# Nanobody design against gem-associated protein 6

A lone tyrosine stood out among the strand residues of this site on gem-associated protein 6, isoform X2, from Neognathae birds. The binder was a 124-residue nanobody. All structures and outcomes here were computed, so every change in binding is a prediction and not a measurement.

Target sequence, possibly a single domain of the protein: MNDWQRKSPLDWETYVNKMVKVAAIEKHEYEGWVLTVDPVSASIVLATFLENEKVSISVVLGHAVQEVEILKEGDDEMKQRLSCIFAPEESKAYSPEELEKRKNNLKTWLETNHIPVTEQEREL

Starting nanobody: QVQLQESGGGLVQAGGSLKLSCTASGLILSDYVVGWFRQIARKKREFVASIDGETGRINYLDSVKGRFIISRDDAKNTLYLQMNSLKPEDTAVYYCAAMEFHEGPHVLTILAYWGQGTQVTVSS

Co-folded model of the target and the binder:
Amino acid sequence: MNDWQRKSPLDWETYVNKMVKVAAIEKHEYEGWVLTVDPVSASIVLATFLENEKVSISVVLGHAVQEVEILKEGDDEMKQRLSCIFAPEESKAYSPEELEKRKNNLKTWLETNHIPVTEQEREL
Amino acid sequence: QVQLQESGGGLVQAGGSLKLSCTASGLILSDYVVGWFRQIARKKREFVASIDGETGRINYLDSVKGRFIISRDDAKNTLYLQMNSLKPEDTAVYYCAAMEFHEGPHVLTILAYWGQGTQVTVSS
């Protein structure tokens, strides 16, 4: 379990709505706006806005995260734009059932559409 | 250039029906996971229905099963949502999406192309 995975949900929530650079193992780097951090796997959900209403959503696997650098904080317009894709989860203590429900918003959508979201599931 | 154009929204009484259309240009819908999402005021965007272009698998939000029917006309490159037995709770902006999935090192990326949305209002 790496240092990123050892953080609390409260710590992860501090990254939401911020532009970050994620340093991953094997010298891979990913950049984007943090939509959420999956509370089970610590996987980071990043958004990048492209031309013509295109959105790139990247799920960086939590076990591969080495460092997360905050590049800038989102202004009110960006926070509104991010909430229109996904509602940011506020930090708090949850029951197991509530945690499962909240982690599954994006994950359920991905799995419903045959997109694997479990850690190390693909031939990565 | 990729464009998704929704049509068919409008005002309808509870119990009524509407059929939404989404015509694509710049991509072939059958190569993508395509679907409908809706945004109800002050809530996150909610998955409604999808078709996996490769496998043909169809998925529905539980609350619309049996009332909504997603379909695709490959010759017209058009996605449809037949909405029956409409309820006031179905009032939302409905968005068409075409999703492209990419696996990278320790990351899963979703590139989503979105339409502009079409308003559906269901009066009681």

Residues are numbered sequentially along each chain, without an antibody numbering scheme. In the starting model, the binder's CDR3 ran alongside a target strand, with residues 106, 108, 110 and 112 making backbone hydrogen bonds to the target's Leu61, Val59, Ile57 and Val55, respectively. The target's tyrosine, Tyr30, met the binder's Pro105 and Val107. Each variant was built on the best design so far, called the current lead, and compared with it.

## 1. Val107Leu

The binder's Val107, in CDR3, rested against the target's Tyr30, Ser58 and Val60. Predicted binding by the Val107Leu variant trailed that of the starting design, which remained the lead. No reliable pose emerged, so the new contacts were unknown. Leucine is longer than valine and branches farther from the backbone, which may have suited this spot less well.

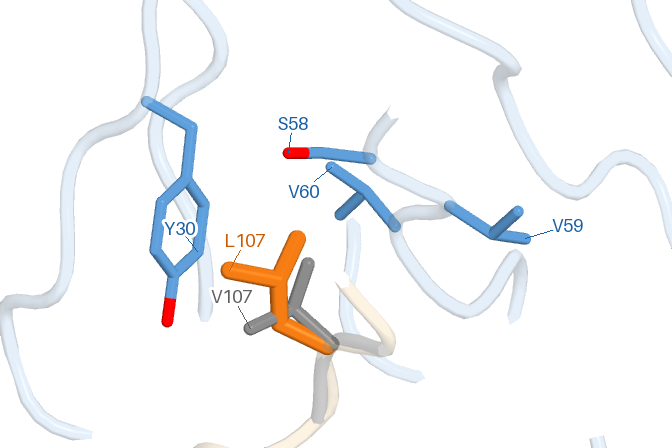
Val107Leu near the target's Tyr30, Ser58, Val59 and Val60, with the old side chain in gray, the new one in orange and target residues in blue. Each close-up shows one of several predicted models, with close polar atoms joined by dashes; the text counts only contacts that most of the models share.

## 2. Val107Tyr

The same valine, lying on the target's Tyr30, Ser58 and Val60, was replaced by an aromatic residue. Swapped into the current lead, Val107Tyr severely impaired predicted binding and was dropped. Again the complex could not be modelled with confidence. A larger penalty for a larger side chain suggested that space beside the target's tyrosine was limited.

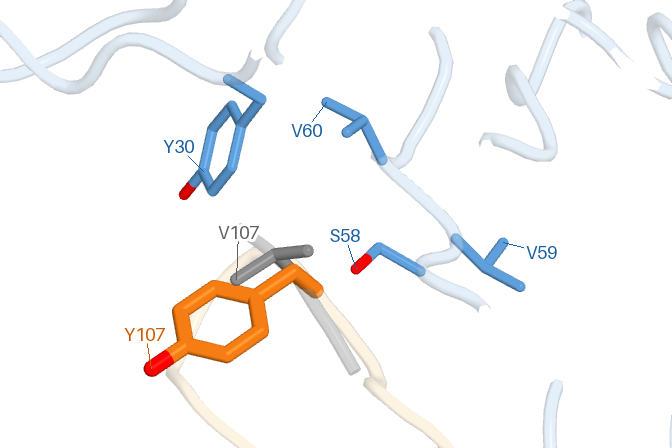
Val107Tyr with the target's Tyr30, Ser58, Val59 and Val60.

## 3. Ala112Ile

The binder's Ala112, late in CDR3, met the target only through a backbone hydrogen bond with Val55. The Ala112Ile variant was predicted to gain affinity and became the current lead.

Isoleucine kept that bond and reached the target's Ile57 and Phe86, while the binder's Phe37 lost contact with the target's Trp109. The larger side chain probably covered hydrophobic surface that alanine had left open. Branching at the beta carbon also favors the extended backbone needed for strand pairing.

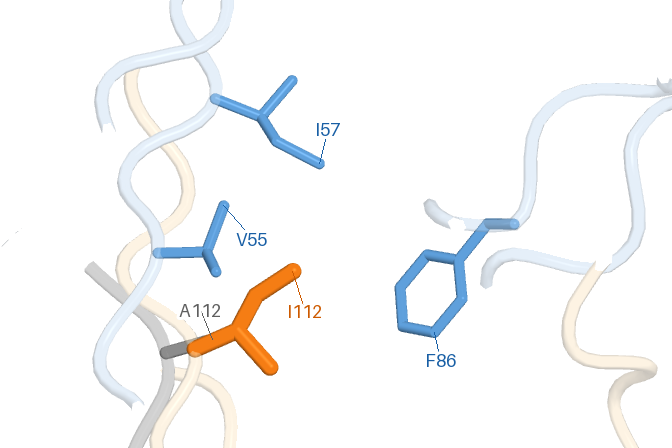
Ala112Ile with the target's Val55, Ile57 and Phe86.

## 4. Val33Ile

In the current lead, the binder's Val33 in CDR1 lay against the target's Pro116. Computed binding by the Val33Ile variant resembled that of the lead, and the swap was not kept. Isoleucine had no consistent contact with the target, although the binder's Gln1 now touched the target's Asn52. Position 33 appeared to contribute little with either side chain.

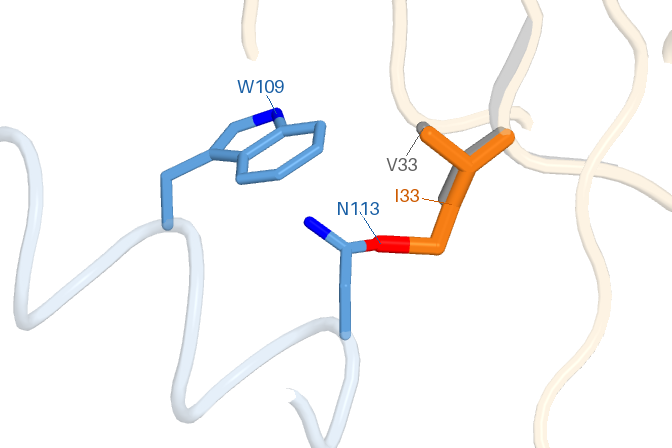
Val33Ile with the target's Trp109 and Asn113, the old binder laid onto the new pose.

## 5. Glu103Asp and Leu108Phe

Two CDR3 residues changed together. The binder's Glu103 had only grazed the target's Arg122, while Leu108 had a backbone hydrogen bond with the target's Val59 and a side-chain contact with its Leu106. Introduced into the current lead, the pair boosted predicted binding, and both swaps were carried forward.

Asp103 made no lasting target contact. Phe108 kept the backbone bond and settled against the target's Val59, Leu61 and Ile115. The pose moved, and the binder's Val107 lost its contact with the target's Ser58. A broad ring on three aliphatic side chains was a plausible source of the gain, but neither swap was tested alone, so neither could take the credit.

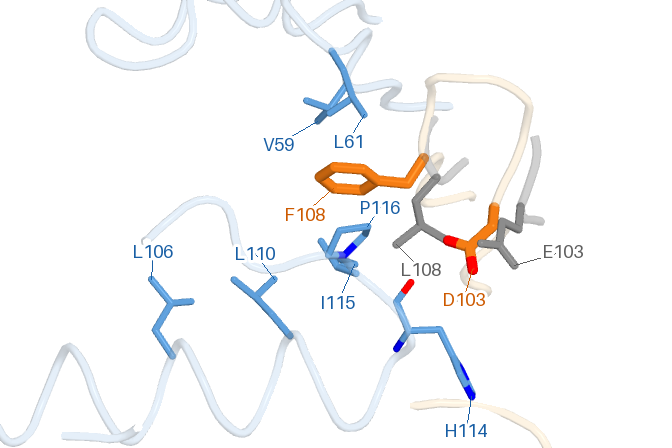
Leu108Phe and Glu103Asp, with target residues including Val59, Leu61, Leu106 and Ile115.

## 6. Phe108Ala and Ile110Phe

The binder's Phe108 covered the target's Val59, Leu61 and Ile115, and its CDR3 neighbor Ile110 also leaned on Ile115. The variant carrying Phe108Ala and Ile110Phe was expected to lose affinity, so the lead stood.

Both backbone hydrogen bonds survived in an altered pose. Ala108 had none of the ring's packing, and Phe110 met the target's Trp109 instead of Ile115. Moving the aromatic ring two positions along apparently did not replace the lost contacts, though the cost could not be divided between the swaps.

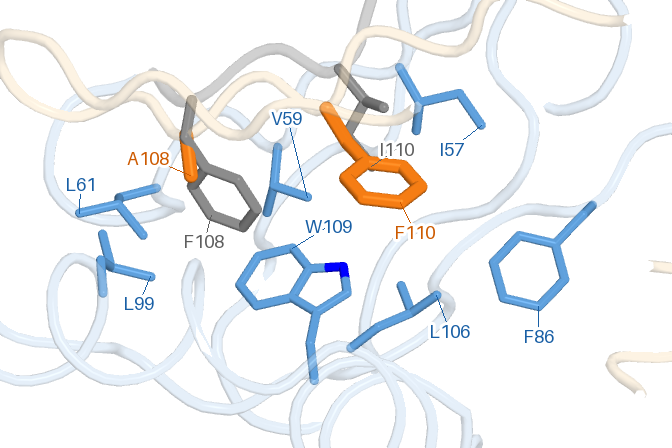
Phe108Ala and Ile110Phe, with target residues including Ile57, Val59, Leu61 and Trp109.

## 7. Tyr113Arg

The binder's Tyr113, at the end of CDR3, lay against the target's Lys54. Modelled binding by the Tyr113Arg variant was similar to that of the current lead, and tyrosine stayed. The pose changed, with arginine still touching Lys54 and bringing a positive charge close to it. Solvent may have softened the repulsion, and the aromatic ring did not seem essential.

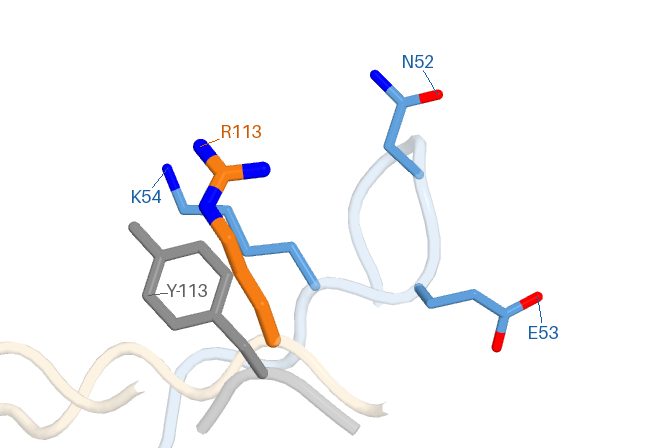
Tyr113Arg with the target's Asn52, Glu53 and Lys54.

## 8. Ile110Lys

The binder's Ile110 paired its backbone with the target's Ile57 and set its side chain on the target's Ile115. Placed in the current lead, Ile110Lys weakened predicted binding and was set aside.

Lysine kept the backbone bond, touched the target's Leu110 and His114, and formed hydrogen bonds with His114 and the backbone of Leu110. The pose moved, and the binder's Phe37 came away from the target's Phe86. The added hydrogen bonds probably could not repay the cost of putting a charge in largely hydrophobic surroundings.

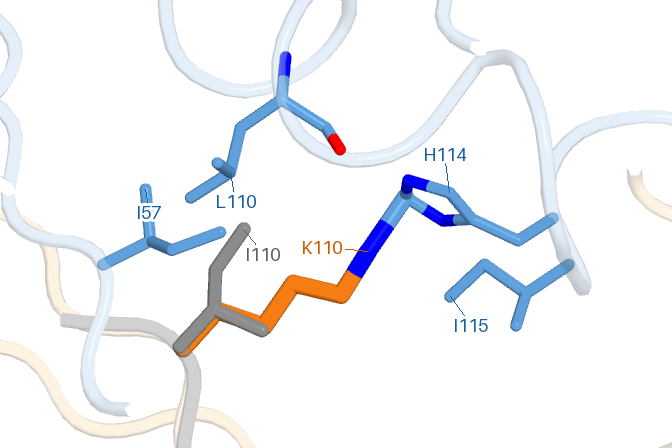
Ile110Lys with the target's Ile57, Leu110, His114 and Ile115.

## 9. Ile112Leu

In the model of the current lead, the only steady contact of the binder's Ile112 was its backbone hydrogen bond with the target's Val55. The Ile112Leu variant was predicted to lose affinity, and isoleucine was retained.

Leucine preserved the bond and touched the target's Ile57 in a shifted pose, so the contacts did not explain the loss. Isoleucine had now outdone both alanine and its own isomer, which hinted that beta branching mattered here.

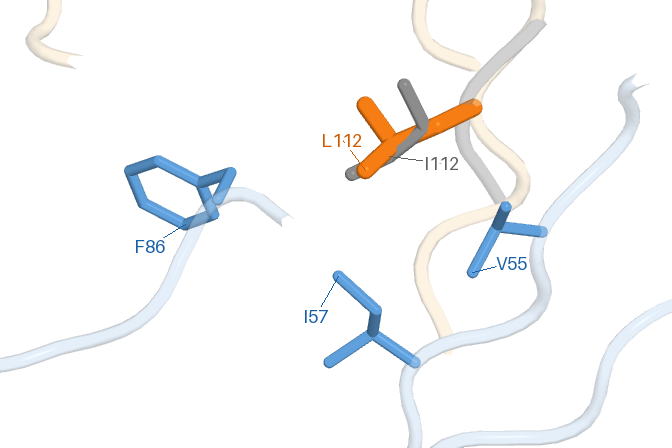
Ile112Leu with the target's Val55, Ile57 and Phe86.

## 10. Tyr113Trp

The binder's Tyr113, resting on the target's Lys54, was exchanged for a larger aromatic residue. Predicted binding by the Tyr113Trp variant roughly matched that of the current lead, which was kept. Tryptophan lay on the same lysine after a change in pose. With no new partner, its extra ring surface seemed to add nothing.

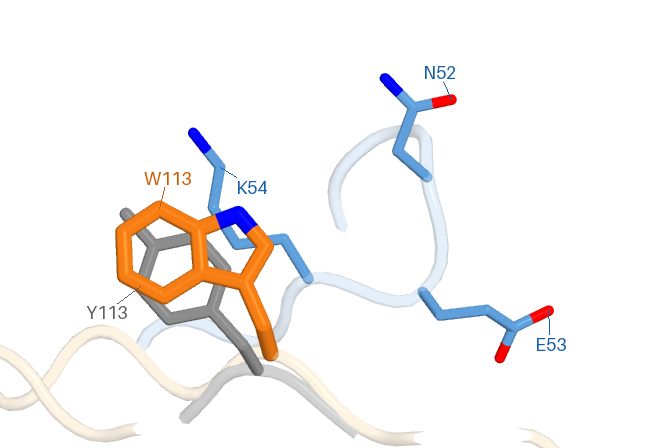
Tyr113Trp with the target's Asn52, Glu53 and Lys54.

## 11. Val107Gln

By this stage, the binder's Val107 touched the target's Tyr30 and Val60. Swapped into the current lead, Val107Gln impaired computed binding and was discarded.

Glutamine reached the same two residues in a displaced pose, but its amide found no hydrogen bond on the target. Like leucine and tyrosine, it is longer than valine and lacks a beta branch. All three results fitted a preference for a compact, strand-favoring residue.

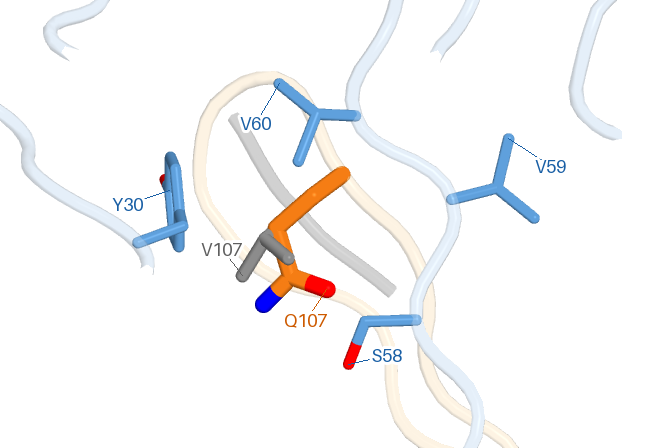
Val107Gln with the target's Tyr30, Ser58, Val59 and Val60.

## 12. Ile110Gln

The binder's Ile110, bonded through its backbone to the target's Ile57 and in contact with Ile115, was replaced by a neutral polar residue. The Ile110Gln variant was expected to lose affinity and was not adopted.

Only the backbone bond remained at this position. The pose moved, and the binder's Phe108 lost its side-chain contact with the target's Val59. Since glutamine and lysine both fell short, the problem was probably the loss of isoleucine's hydrophobic fit, and not just charge.

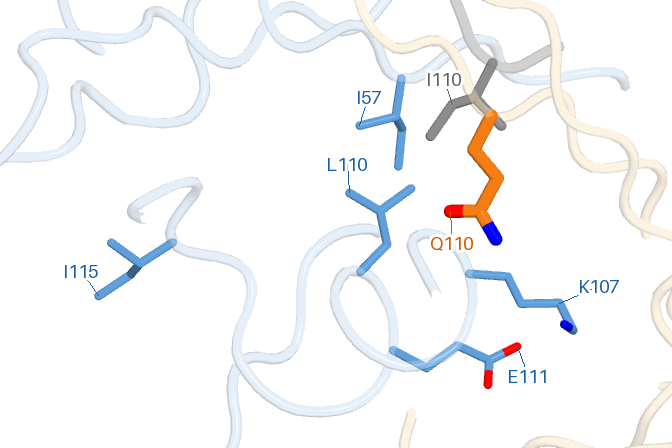
Ile110Gln with the target's Ile57, Lys107, Leu110, Glu111 and Ile115.

## 13. Ile110Ala and Tyr113Gly

This variant shortened two binder side chains: Ile110, which touched the target's Ile115, and Tyr113, which touched its Lys54. Predicted binding fell far behind that of the current lead, and neither swap was kept.

No dependable pose was obtained. Alanine would remove most of the hydrophobic bulk at 110, and glycine could loosen the end of the paired strand. Either or both might have caused the loss.

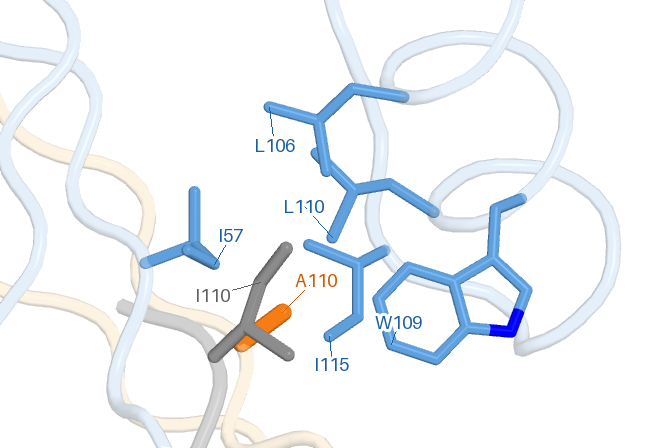
Ile110Ala, one of the two swaps, with the target's Ile57, Leu106, Trp109, Leu110 and Ile115.

## 14. Phe108Pro

The binder's Phe108 hydrogen-bonded through its backbone to the target's Val59 and packed against Val59, Leu61 and Ile115. Introduced into the current lead, Phe108Pro sharply reduced predicted binding and was rejected.

The variant gave no trustworthy pose. Proline has no backbone NH to donate and fits poorly within a strand, so it probably disrupted the pairing as well as removing the aromatic ring.

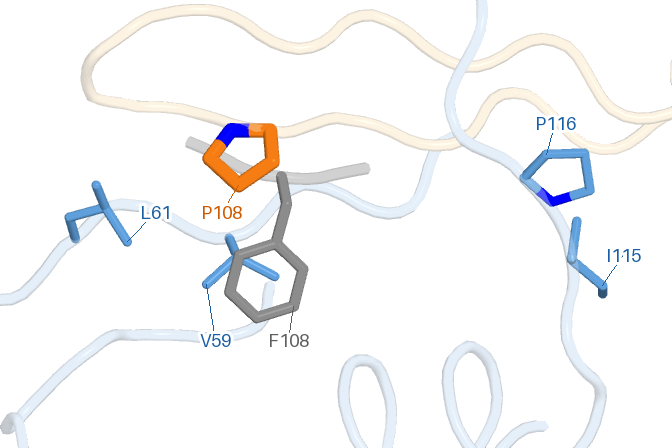
Phe108Pro with the target's Val59, Leu61, Ile115 and Pro116.

## 15. Tyr113Gln

The binder's Tyr113, whose only partner was the target's Lys54, was changed to glutamine. The Tyr113Gln variant was predicted to gain affinity and became the current lead.

Glutamine gave up the lysine contact and formed a hydrogen bond with the backbone of the target's Asn52. The backbone of the binder's Val2 also bonded to Asn52, while the binder's Phe108 no longer packed on the target's Val59. Tyrosine, arginine and tryptophan had all simply leaned on Lys54, so a specific polar link to the neighboring loop was the likely advantage.

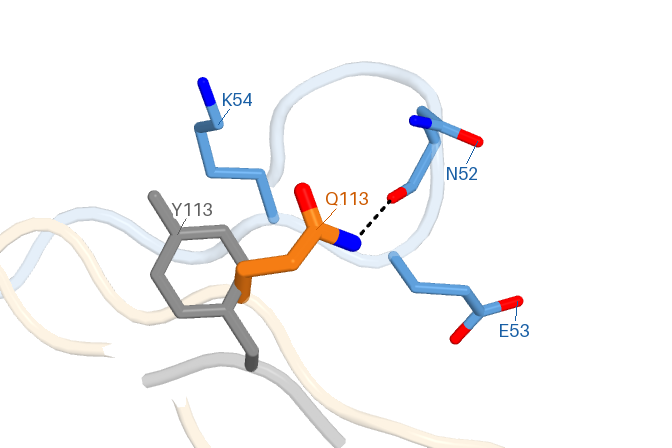
Tyr113Gln with the target's Asn52, Glu53 and Lys54.

## 16. Asp103Arg and Phe108Tyr

The binder's Asp103 only brushed the target's Glu121, while Phe108 held its backbone bond with the target's Val59 and lay on Leu61. With Asp103Arg and Phe108Tyr together, modelled binding resembled that of the current lead, which remained unchanged.

Arg103 made only glancing contact with the target's Pro116 and Gln120. Tyr108 kept the backbone bond, touched the target's Leu61, Ile115 and Pro116, and hydrogen-bonded to the Pro116 backbone. Elsewhere, the binder's Asn59 gained contact with the target's Thr112, and the binder's Lys44 left the target's Ser83. Tyrosine appeared to be accommodated, but its extra contacts brought no net gain, and opposing effects of the two swaps could not be excluded.

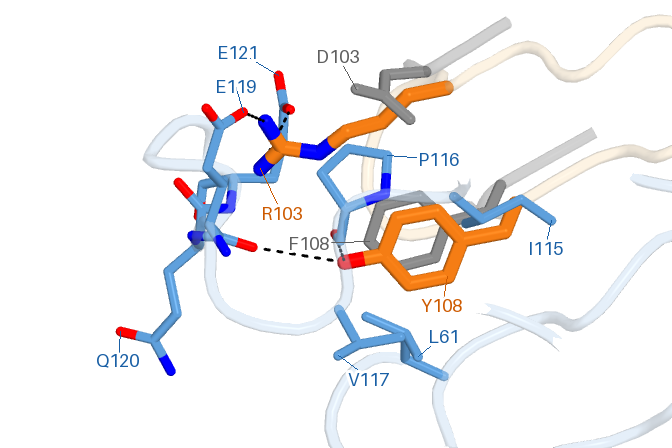
Phe108Tyr and Asp103Arg, with target residues including Leu61, Ile115, Pro116, Gln120 and Glu121.

## 17. Ser50Asp

The binder's Ser50, in CDR2, was in marginal contact with the target's His114. Swapped into the current lead, Ser50Asp left predicted binding about the same and was not carried forward.

In a shifted pose, aspartate formed a salt bridge with the target's Arg102. The binder's Lys44 and Asp62 gained salt bridges with the target's Glu90 and Lys92, respectively. The binder's Phe47 met the target's Ala93, and Lys44 lost contact with the target's Ser83. The new ion pairs may have only offset the cost of stripping water from their charges.

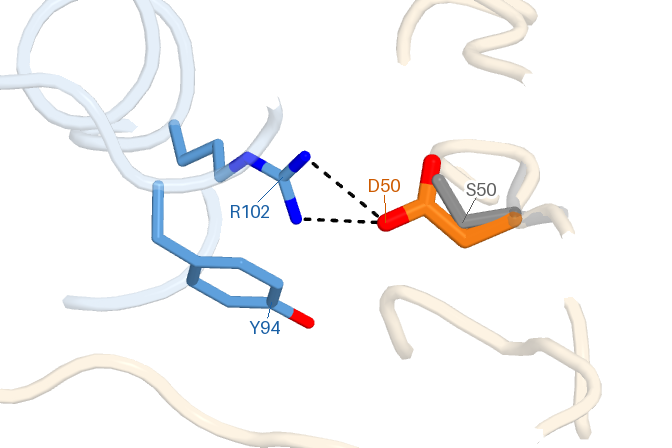
Ser50Asp with the target's Tyr94 and Arg102, the old binder laid onto the new pose.

## The final design

The best design overall was variant 15, carrying Glu103Asp, Leu108Phe, Ala112Ile and Tyr113Gln, all in CDR3. It was predicted to bind far better than the starting nanobody, and its interface was modelled with confidence.

Final sequence: QVQLQESGGGLVQAGGSLKLSCTASGLILSDYVVGWFRQIARKKREFVASIDGETGRINYLDSVKGRFIISRDDAKNTLYLQMNSLKPEDTAVYYCAAMEFHDGPHVFTILIQWGQGTQVTVSS

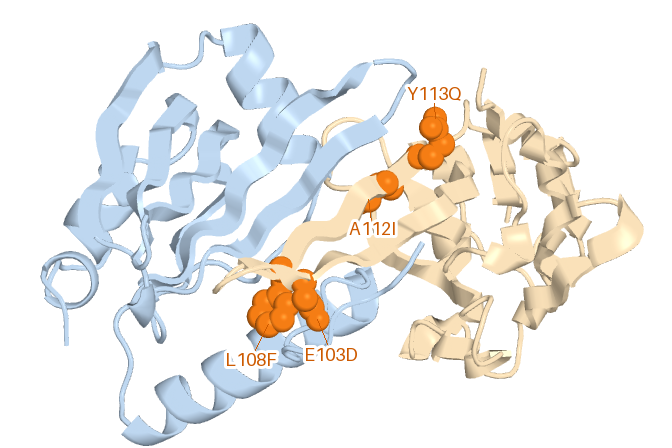
The whole final complex, with the target in pale blue, the binder in pale orange and side chains that differ from the start as orange spheres.

## What the target wants from a binder

The predictions favored a CDR3 that paired as a strand with the target's Val55 to Leu61, through the backbones of binder residues 106, 108, 110 and 112. Along it, they favored a compact valine at 107 against the target's Tyr30 and Val60, isoleucine at 110 against its Ile115, and isoleucine over alanine or leucine at 112. An aromatic ring at 108 appeared to suit the target's Leu61, although that evidence came from paired swaps. At 113, glutamine reaching the backbone of the target's Asn52 did best.

The binder's Pro105, His106, Thr109 and Leu111 completed the strand's contacts. Its Phe47, Met99 and Phe101 gathered around the target's His114, and its Lys44 and Arg45 met the stretch from the target's Ser83 to Ala87. None of these was varied, so their preferences remained open.

The predictions argued against longer side chains at 107, polar or charged ones at 110, proline within the paired strand, and shrinking 110 and 113 together. Extra contacts, even salt bridges, did not reliably improve predicted binding. The models favored an intact backbone pairing with closely fitting hydrophobic side chains along it and a polar link at its end.